The target was a Cro/Cl family transcriptional regulator from Hyphomicrobiales.

Target sequence: MLIMNTIKDLFEDLGGTGAVARIISVKHSAASEMRRRGSIPVKYWPAIIAEASARELSVDSDTLVAMHVSNAETAA

Starting antibody Fv, numbered sequentially along each chain: VH: EVQLVESGGGVVQPGRSLRLSCAASEFTSSVLAMHWVRQAPGKGLEWVALINYFGDNKYYADSVKGRFTISRDNSKNTLYLQMNSLRAEDTAVYYCARQTVLRGRSYLFEAVWGQGTTVTVSS VL: EIVMTQSPAFMSATPGDKVNISCKASQDIKIYVNWYQQKPGEAAIFIIQEASRLAPGISPRFSGSGYGTDFTLTINNIESEDAAYYFCLQDNDFPRTFGGGTKVEIK

Predicted structure:
Amino acid sequence: MLIMNTIKDLFEDLGGTGAVARIISVKHSAASEMRRRGSIPVKYWPAIIAEASARELSVDSDTLVAMHVSNAETAA
Amino acid sequence: EVQLVESGGGVVQPGRSLRLSCAASEFTSSVLAMHWVRQAPGKGLEWVALINYFGDNKYYADSVKGRFTISRDNSKNTLYLQMNSLRAEDTAVYYCARQTVLRGRSYLFEAVWGQGTTVTVSS
Amino acid sequence: EIVMTQSPAFMSATPGDKVNISCKASQDIKIYVNWYQQKPGEAAIFIIQEASRLAPGISPRFSGSGYGTDFTLTINNIESEDAAYYFCLQDNDFPRTFGGGTKVEIK
Repeated sequence: MLIMNTIKDLFEDLGGTGAVARIISVKHSAASEMRRRGSIPVKYWPAIIAEASARELSVDSDTLVAMHVSNAETAA
Repeated sequence: EVQLVESGGGVVQPGRSLRLSCAASEFTSSVLAMHWVRQAPGKGLEWVALINYFGDNKYYADSVKGRFTISRDNSKNTLYLQMNSLRAEDTAVYYCARQTVLRGRSYLFEAVWGQGTTVTVSS
Repeated sequence: EIVMTQSPAFMSATPGDKVNISCKASQDIKIYVNWYQQKPGEAAIFIIQEASRLAPGISPRFSGSGYGTDFTLTINNIESEDAAYYFCLQDNDFPRTFGGGTKVEIK
């Protein structure tokens, strides 16, 4: 069982950058940039939350906010 | 087990329209994109269009852009392809498919294609 | 759009052979190529994702390799049921594009 503390952890739990690109239907370069920056535009959050729920992962808006805040602190 | 069934194919004259449907046999917990692929008689595969789960991202092959519209109704687990201004070169078997996502040990989705529905455009 | 050039277009193999099918992309697509098998009169089935990841239920005689622009599907110890068309598909960018296909016949 993985504890998802960062956006990079979320990408890994969802199956990697390629998987996230497919989940939110963007080209791979866009998903790779989101992973590198630790930031997913809010418009993609419903798809992320729904797919995570389908995979029985605990992801909601609050956890996504926490992951973004955690990643920003690490990057600083 | 998920099965995809295409319907709505037929024989039509150039310039006419058809609407293809693709129904899933049961609800899945996955919210992945769906797409259409076609294969002209004796030819290879051509990717046609893709729509994400929420329908806010749609992509088309250049050969159909402006003439075809992909849509989905998630409450019915159904994918649609509205084909307008049909041309002879649109003659093909049309398959619907779910986007495949594999993850090593934990998250595997079946790659699922339907049996196809035949569209013939001739005068 | 990204052009996928597949070769050979046709090959004939004997049971037990090792067969290689090439797919070359017009630009760097890293690992984002998938492989499909289509038997005559049937819909295609998925065999490889992300250049080398074997799909569930597919024989380990199939393998894939490559990075960047050059990709290979390998069929080891080919069997008569492997007679089919094989297609690569890039999903690095939109529109997605298939290679032209390789018809494999078994003698």

All structures and binding effects described here were predicted by computation, and none was measured in a laboratory.

The first design changed VH leucine 32 to glutamine and VH leucine 50 to methionine, a pair predicted to be damaging. VH Leu32 in CDR-H1 had grazed target Glu51, and VH Leu50 in CDR-H2 had grazed target Ser25. The mutant could not be placed reliably on the target, so its contacts were unknown. These leucines may have mattered more for supporting their loops than for touching the target. The starting antibody remained the working design.

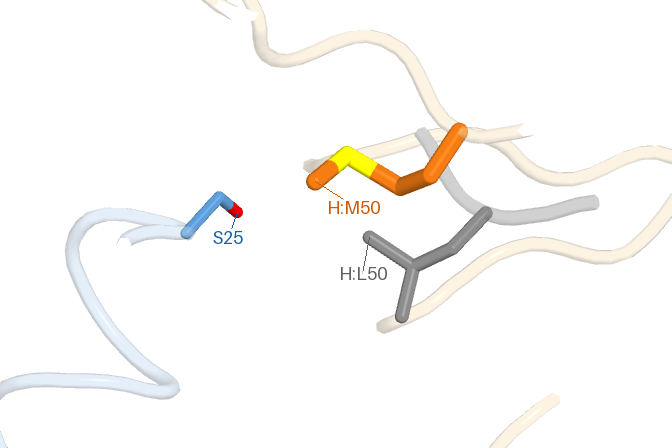
VH leucine 50 to methionine near target Ser25, with the old side chain in gray, the new one in orange and the target in blue. Here and below, any dashes link polar atoms that lie close in one sampled model; the description keeps to bonds found in a majority of the models.

Mutating VH serine 29 to histidine and VL aspartate 93 to glutamine was predicted to be damaging. VH Ser29 in CDR-H1 had lightly touched target Ala50 and Ala54, while VL Asp93 in CDR-L3 had rested against target Lys27. No dependable complex emerged. Histidine may have crowded the helix, or glutamine may have given up a useful negative charge near the lysine. Neither mutation was kept.

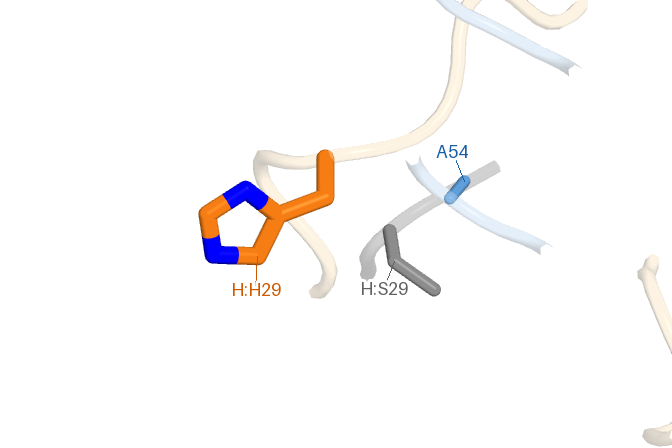
VH serine 29 to histidine, shown with target Ala54.

Design 3 combined VH arginine 103 to asparagine with VL lysine 30 to isoleucine and was predicted to be advantageous. VH position 103 in CDR-H3 had no consistent contact before or after. In CDR-L1, VL Ile30 brushed target His28, where the lysine had made no lasting contact. VL Tyr32 gained a hydrogen bond to that histidine, while VL Asp91 lost its backbone hydrogen bond to it and VL Gln49 lost contact with target Arg22. Removing positive charge near a basic target surface may have helped, though the two mutations could not be judged separately. This became the working design.

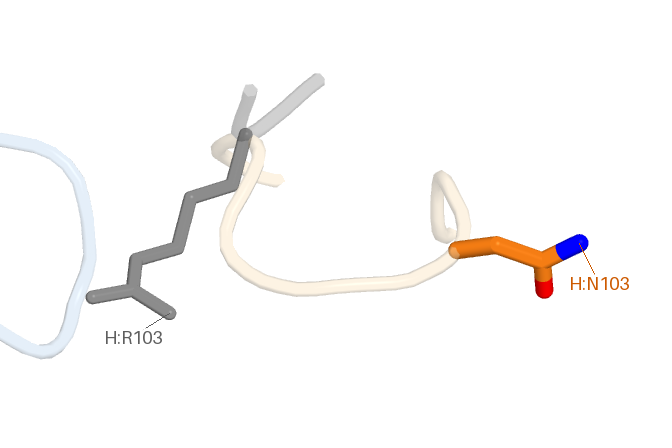
VH arginine 103 to asparagine, with the old binder overlaid on the new pose and no target residue near enough to draw.

VH serine 29 to threonine, together with VH leucine 108 to valine, was predicted to be tolerated, with essentially no change. The serine's faint contact with target Ala50 and Ala54 disappeared, as did the packing of VH Leu108 in CDR-H3 against target Ile23 and Glu51. Meanwhile VH Gln99 and VL Gln49 settled against target Arg22, perhaps offsetting those losses. The working design stayed as it was.

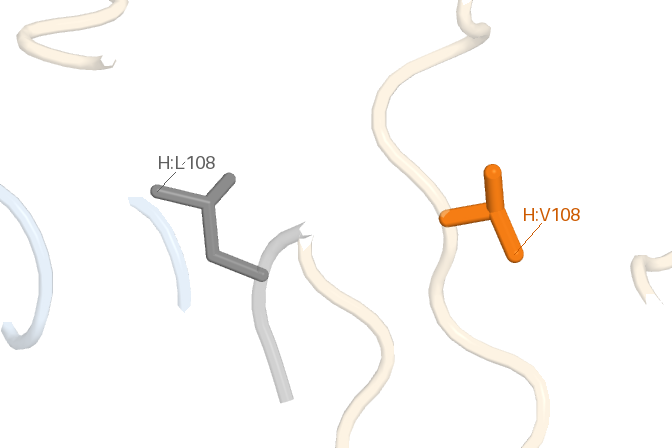
VH leucine 108 to valine, with the old binder overlaid on the new pose and no target residue within drawing range.

In design 5, VH asparagine 57 to tryptophan and VL isoleucine 30 to serine were predicted to be severely damaging. VH Asn57 in CDR-H2 had hydrogen bonded to the backbone of target Ser25, in a loop, and VL Ile30 had just reached target His28. The new complex was too uncertain to interpret. A bulky indole would probably struggle to reproduce the small amide's bond, although the serine might also have contributed. Both mutations were dropped.

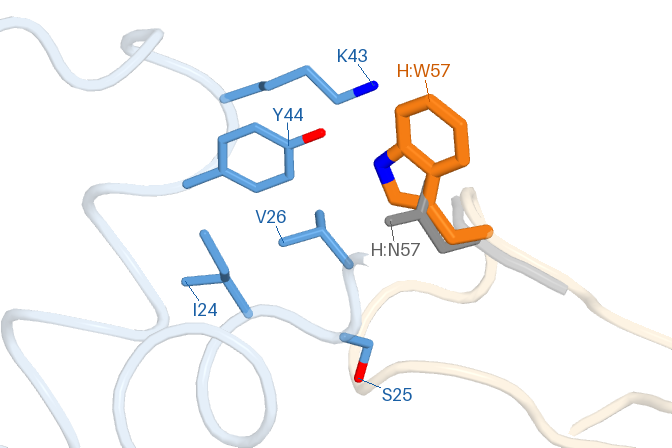
VH asparagine 57 to tryptophan, overlaid on the earlier pose with target Ile24, Ser25, Val26, Lys43 and Tyr44.

Changing VH valine 31 to leucine and VH asparagine 103 to arginine, its original residue, was predicted to be advantageous. VH Val31 in CDR-H1 had lain against target Ala47 and Ala50, and the leucine kept only the Ala50 contact in this model. Unlike the asparagine, the restored arginine skimmed target Ala54 and Arg55. VL Gln49 regained target Arg22, and VH Phe54 lost target Ala47. Leucine's larger nonpolar surface could suit an alanine-rich helix, but the contacts did not clearly explain the gain or assign it to either mutation. Both entered the working design, alongside VL Ile30.

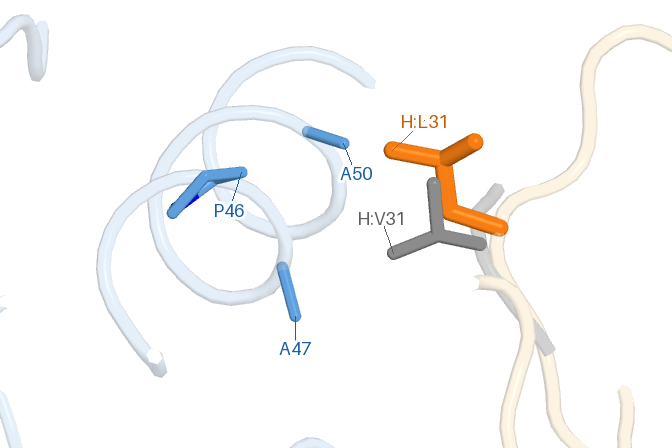
VH valine 31 to leucine beside target Pro46, Ala47 and Ala50.

The prediction for VH aspartate 56 to phenylalanine with VH arginine 103 to glutamate was that the pair would be damaging. VH Asp56 in CDR-H2 had formed a salt bridge with target Lys43, which the uncharged ring only grazed. VH Glu103 lost the arginine's light contact with target Ala54 and Arg55 and formed no salt bridge of its own. VH Phe54 recovered target Ala47, while VL Gln49 left target Arg22. The broken salt bridge was a plausible cause, though it was not tested alone, and the pair was discarded.

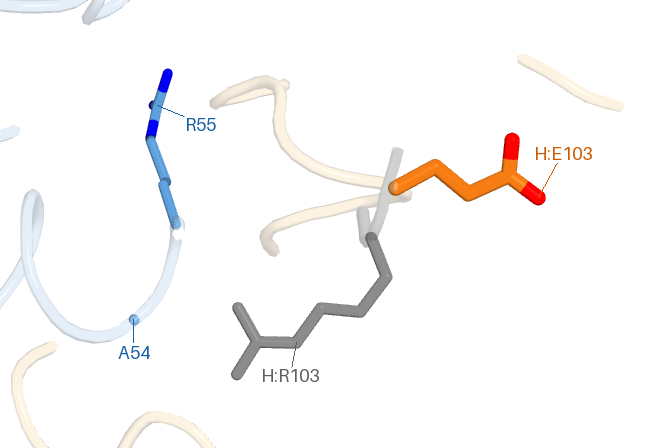
VH arginine 103 to glutamate, shown with target Ala54 and Arg55.

Design 8 paired VH leucine 50 to methionine with VH leucine 108 to phenylalanine and was predicted to be highly damaging. VH Leu50 had only a marginal contact with target Ser25, and VH Leu108 had no persistent one in the working design. The mutant gave no trustworthy binding arrangement, and so little direct contact could not explain so large a loss. The new side chains may instead have disturbed the antibody's own packing. Both leucines stayed.

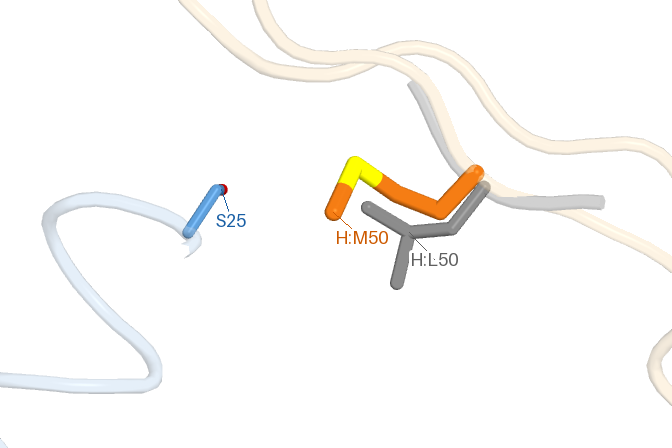
VH leucine 50 to methionine next to target Ser25.

On its own, VL asparagine 92 to aspartate was predicted to be damaging. This CDR-L3 residue had made a backbone-to-backbone hydrogen bond with target His28. The aspartate preserved it and even added a hydrogen bond from its backbone to the histidine, so the contacts did not account for the result. One possibility was the cost of placing another negative charge between VL Asp91 and VL Asp93. Asparagine was retained.

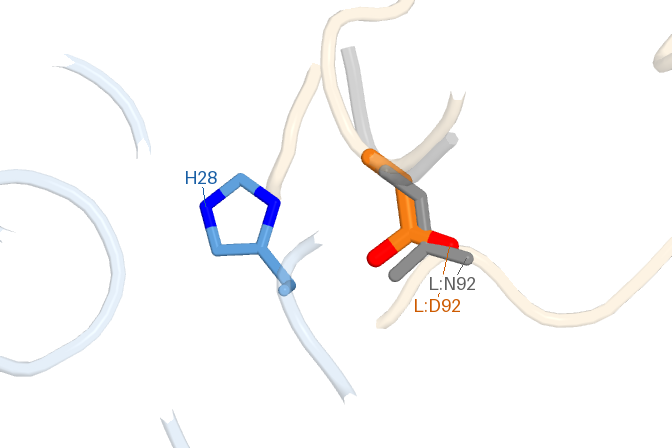
VL asparagine 92 to aspartate beside target His28.

VH glycine 104 to serine, also tested alone, was predicted to be strongly advantageous. Neither residue at this CDR-H3 position made a lasting contact with the target, so any benefit was presumably indirect. Serine allows fewer backbone conformations than glycine and may have steadied the loop in a shape suited to the target. It joined VH Leu31 and VL Ile30 in the working design.

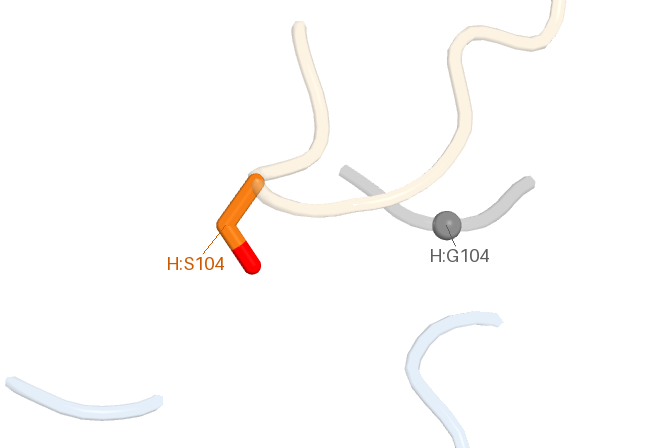
VH glycine 104 to serine, with the old binder overlaid on the new pose and no target residue close enough to appear.

Design 11, VH asparagine 57 to valine, was predicted to be damaging. In the working design the asparagine hydrogen bonded to both the backbone of target Ser25 and target Tyr44. Valine, whose side chain has no donor or acceptor, kept only a slight touch on Ser25. This single mutation suggested that the site needed a polar group, and it was not adopted.

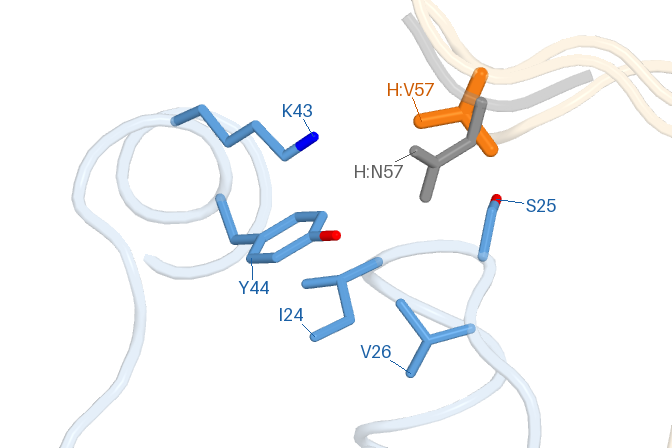
VH asparagine 57 to valine among target Ile24, Ser25, Val26, Lys43 and Tyr44.

When VH asparagine 57 to leucine was combined with VL asparagine 92 to aspartate, the result was predicted to be damaging. Leucine sat against target Ser25 but lost the hydrogen bonds to that residue and to target Tyr44. VL Asp92 kept the backbone bond with target His28, while VH Leu31 lost contact with target Pro46 and Ala47. Because the aspartate had already been unfavorable alone, the leucine's share was unclear. The working design kept both asparagines.

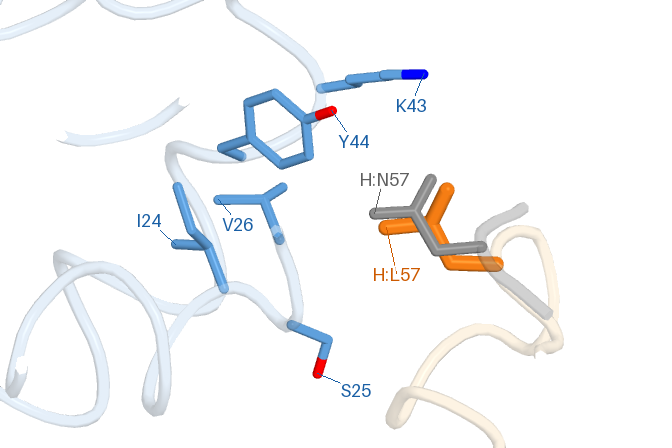
VH asparagine 57 to leucine, with target Ile24, Ser25, Val26, Lys43 and Tyr44 around it.

VH leucine 50 to phenylalanine and VL tyrosine 32 to aspartate were together predicted to be severely damaging. VL Tyr32 in CDR-L1 had lain against target Gly18 and His28 and hydrogen bonded to the histidine, whereas VH Leu50 had merely brushed target Ser25. The mutant's position on the target could not be established. Aspartate probably lacked the reach and flat surface to replace tyrosine, but every design that altered VH Leu50 had also fared poorly, so either mutation could have been responsible. Neither was carried forward.

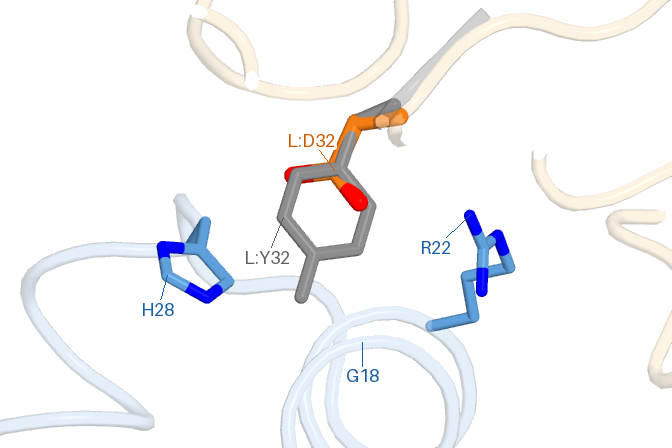
VL tyrosine 32 to aspartate, overlaid on the earlier pose with target Gly18, Arg22 and His28.

Design 14 introduced VL glutamate 50 to tryptophan and VL asparagine 92 to glutamate, and it was predicted to be very damaging. VL Glu50 in CDR-L2 had pressed against target Arg22 and formed a salt bridge with it, and VL Asn92 had bonded to the backbone of target His28. No credible complex was obtained. Tryptophan removed a charge partner for the arginine, while glutamate added acid where aspartate had been unfavorable, so both may have hurt. The working design was unchanged.

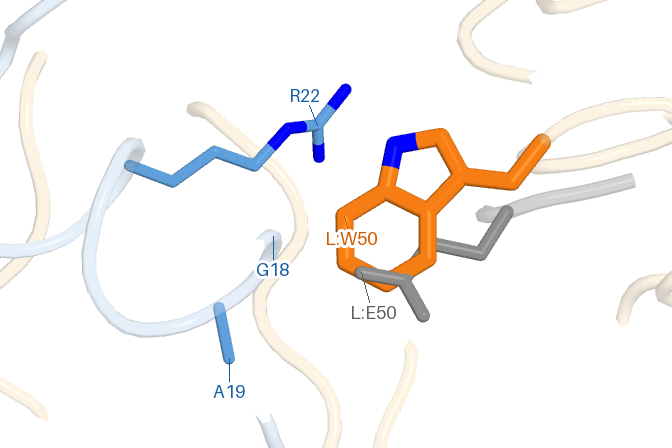
VL glutamate 50 to tryptophan near target Gly18, Ala19 and Arg22.

The single mutation VH valine 101 to glycine was predicted to be highly damaging. This CDR-H3 valine had made a hydrophobic contact with target Ile23, whereas glycine only skimmed target Glu51. VH Gln99 gained a hydrogen bond to the backbone of target Arg22, and VH Arg103 moved away from target Arg55, losing both packing and a close approach of like charges. The missing nonpolar contact and a looser loop probably outweighed any compensation, and valine was kept.

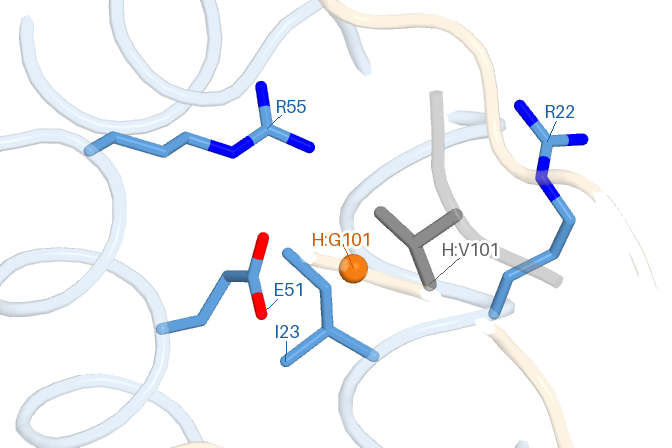
VH valine 101 to glycine, shown with target Arg22, Ile23, Glu51 and Arg55.

The best design overall was design 10, which differed from the start by VH valine 31 to leucine, VH glycine 104 to serine and VL lysine 30 to isoleucine. It was predicted to bind far better than the starting antibody, with a confidently modelled interface.

Final sequence: VH: EVQLVESGGGVVQPGRSLRLSCAASEFTSSLLAMHWVRQAPGKGLEWVALINYFGDNKYYADSVKGRFTISRDNSKNTLYLQMNSLRAEDTAVYYCARQTVLRSRSYLFEAVWGQGTTVTVSS VL: EIVMTQSPAFMSATPGDKVNISCKASQDIIIYVNWYQQKPGEAAIFIIQEASRLAPGISPRFSGSGYGTDFTLTINNIESEDAAYYFCLQDNDFPRTFGGGTKVEIK

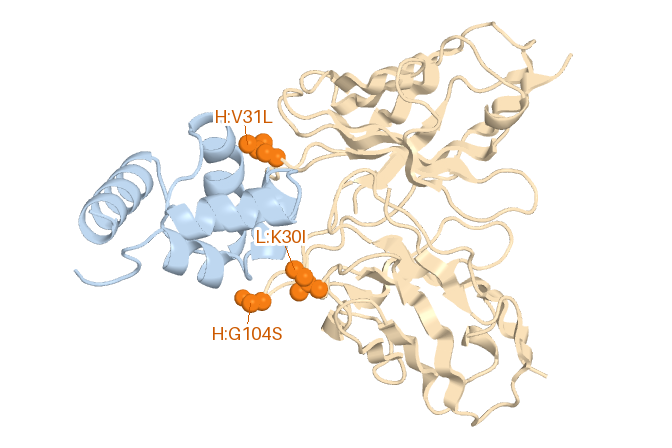
The whole final complex, with the target in pale blue, the binder in pale orange and the side chains that differ from the start as orange spheres.

The predictions favored a binder that met the target's charges at specific sites. Acidic VL Glu50 and VL Asp91 paired with target Arg22, VH Asp56 with target Lys43, and VH Arg103 with target Glu51. Target His28 was held by aromatic VL Tyr32 and the backbone of neutral VL Asn92. The target's Ser25 backbone took hydrogen bonds from VH Tyr59 and VH Asn57, whose small polar side chain also reached target Tyr44. Nonpolar side chains covered the rest, with VH Val101 on target Ile23, VH Leu31 and VH Phe54 on the helical patch around target Pro46, and VL Phe94 on target Val26 and Lys27.

Single mutations gave the clearest guidance, favoring serine over glycine at VH 104 and arguing against glycine at VH 101, valine at VH 57 and aspartate at VL 92. With less certainty, since they were tested only in pairs, the predictions also discouraged replacing VH Leu50 or VL Tyr32, or trading the salt-bridging acids at VH 56 and VL 50 for aromatic rings.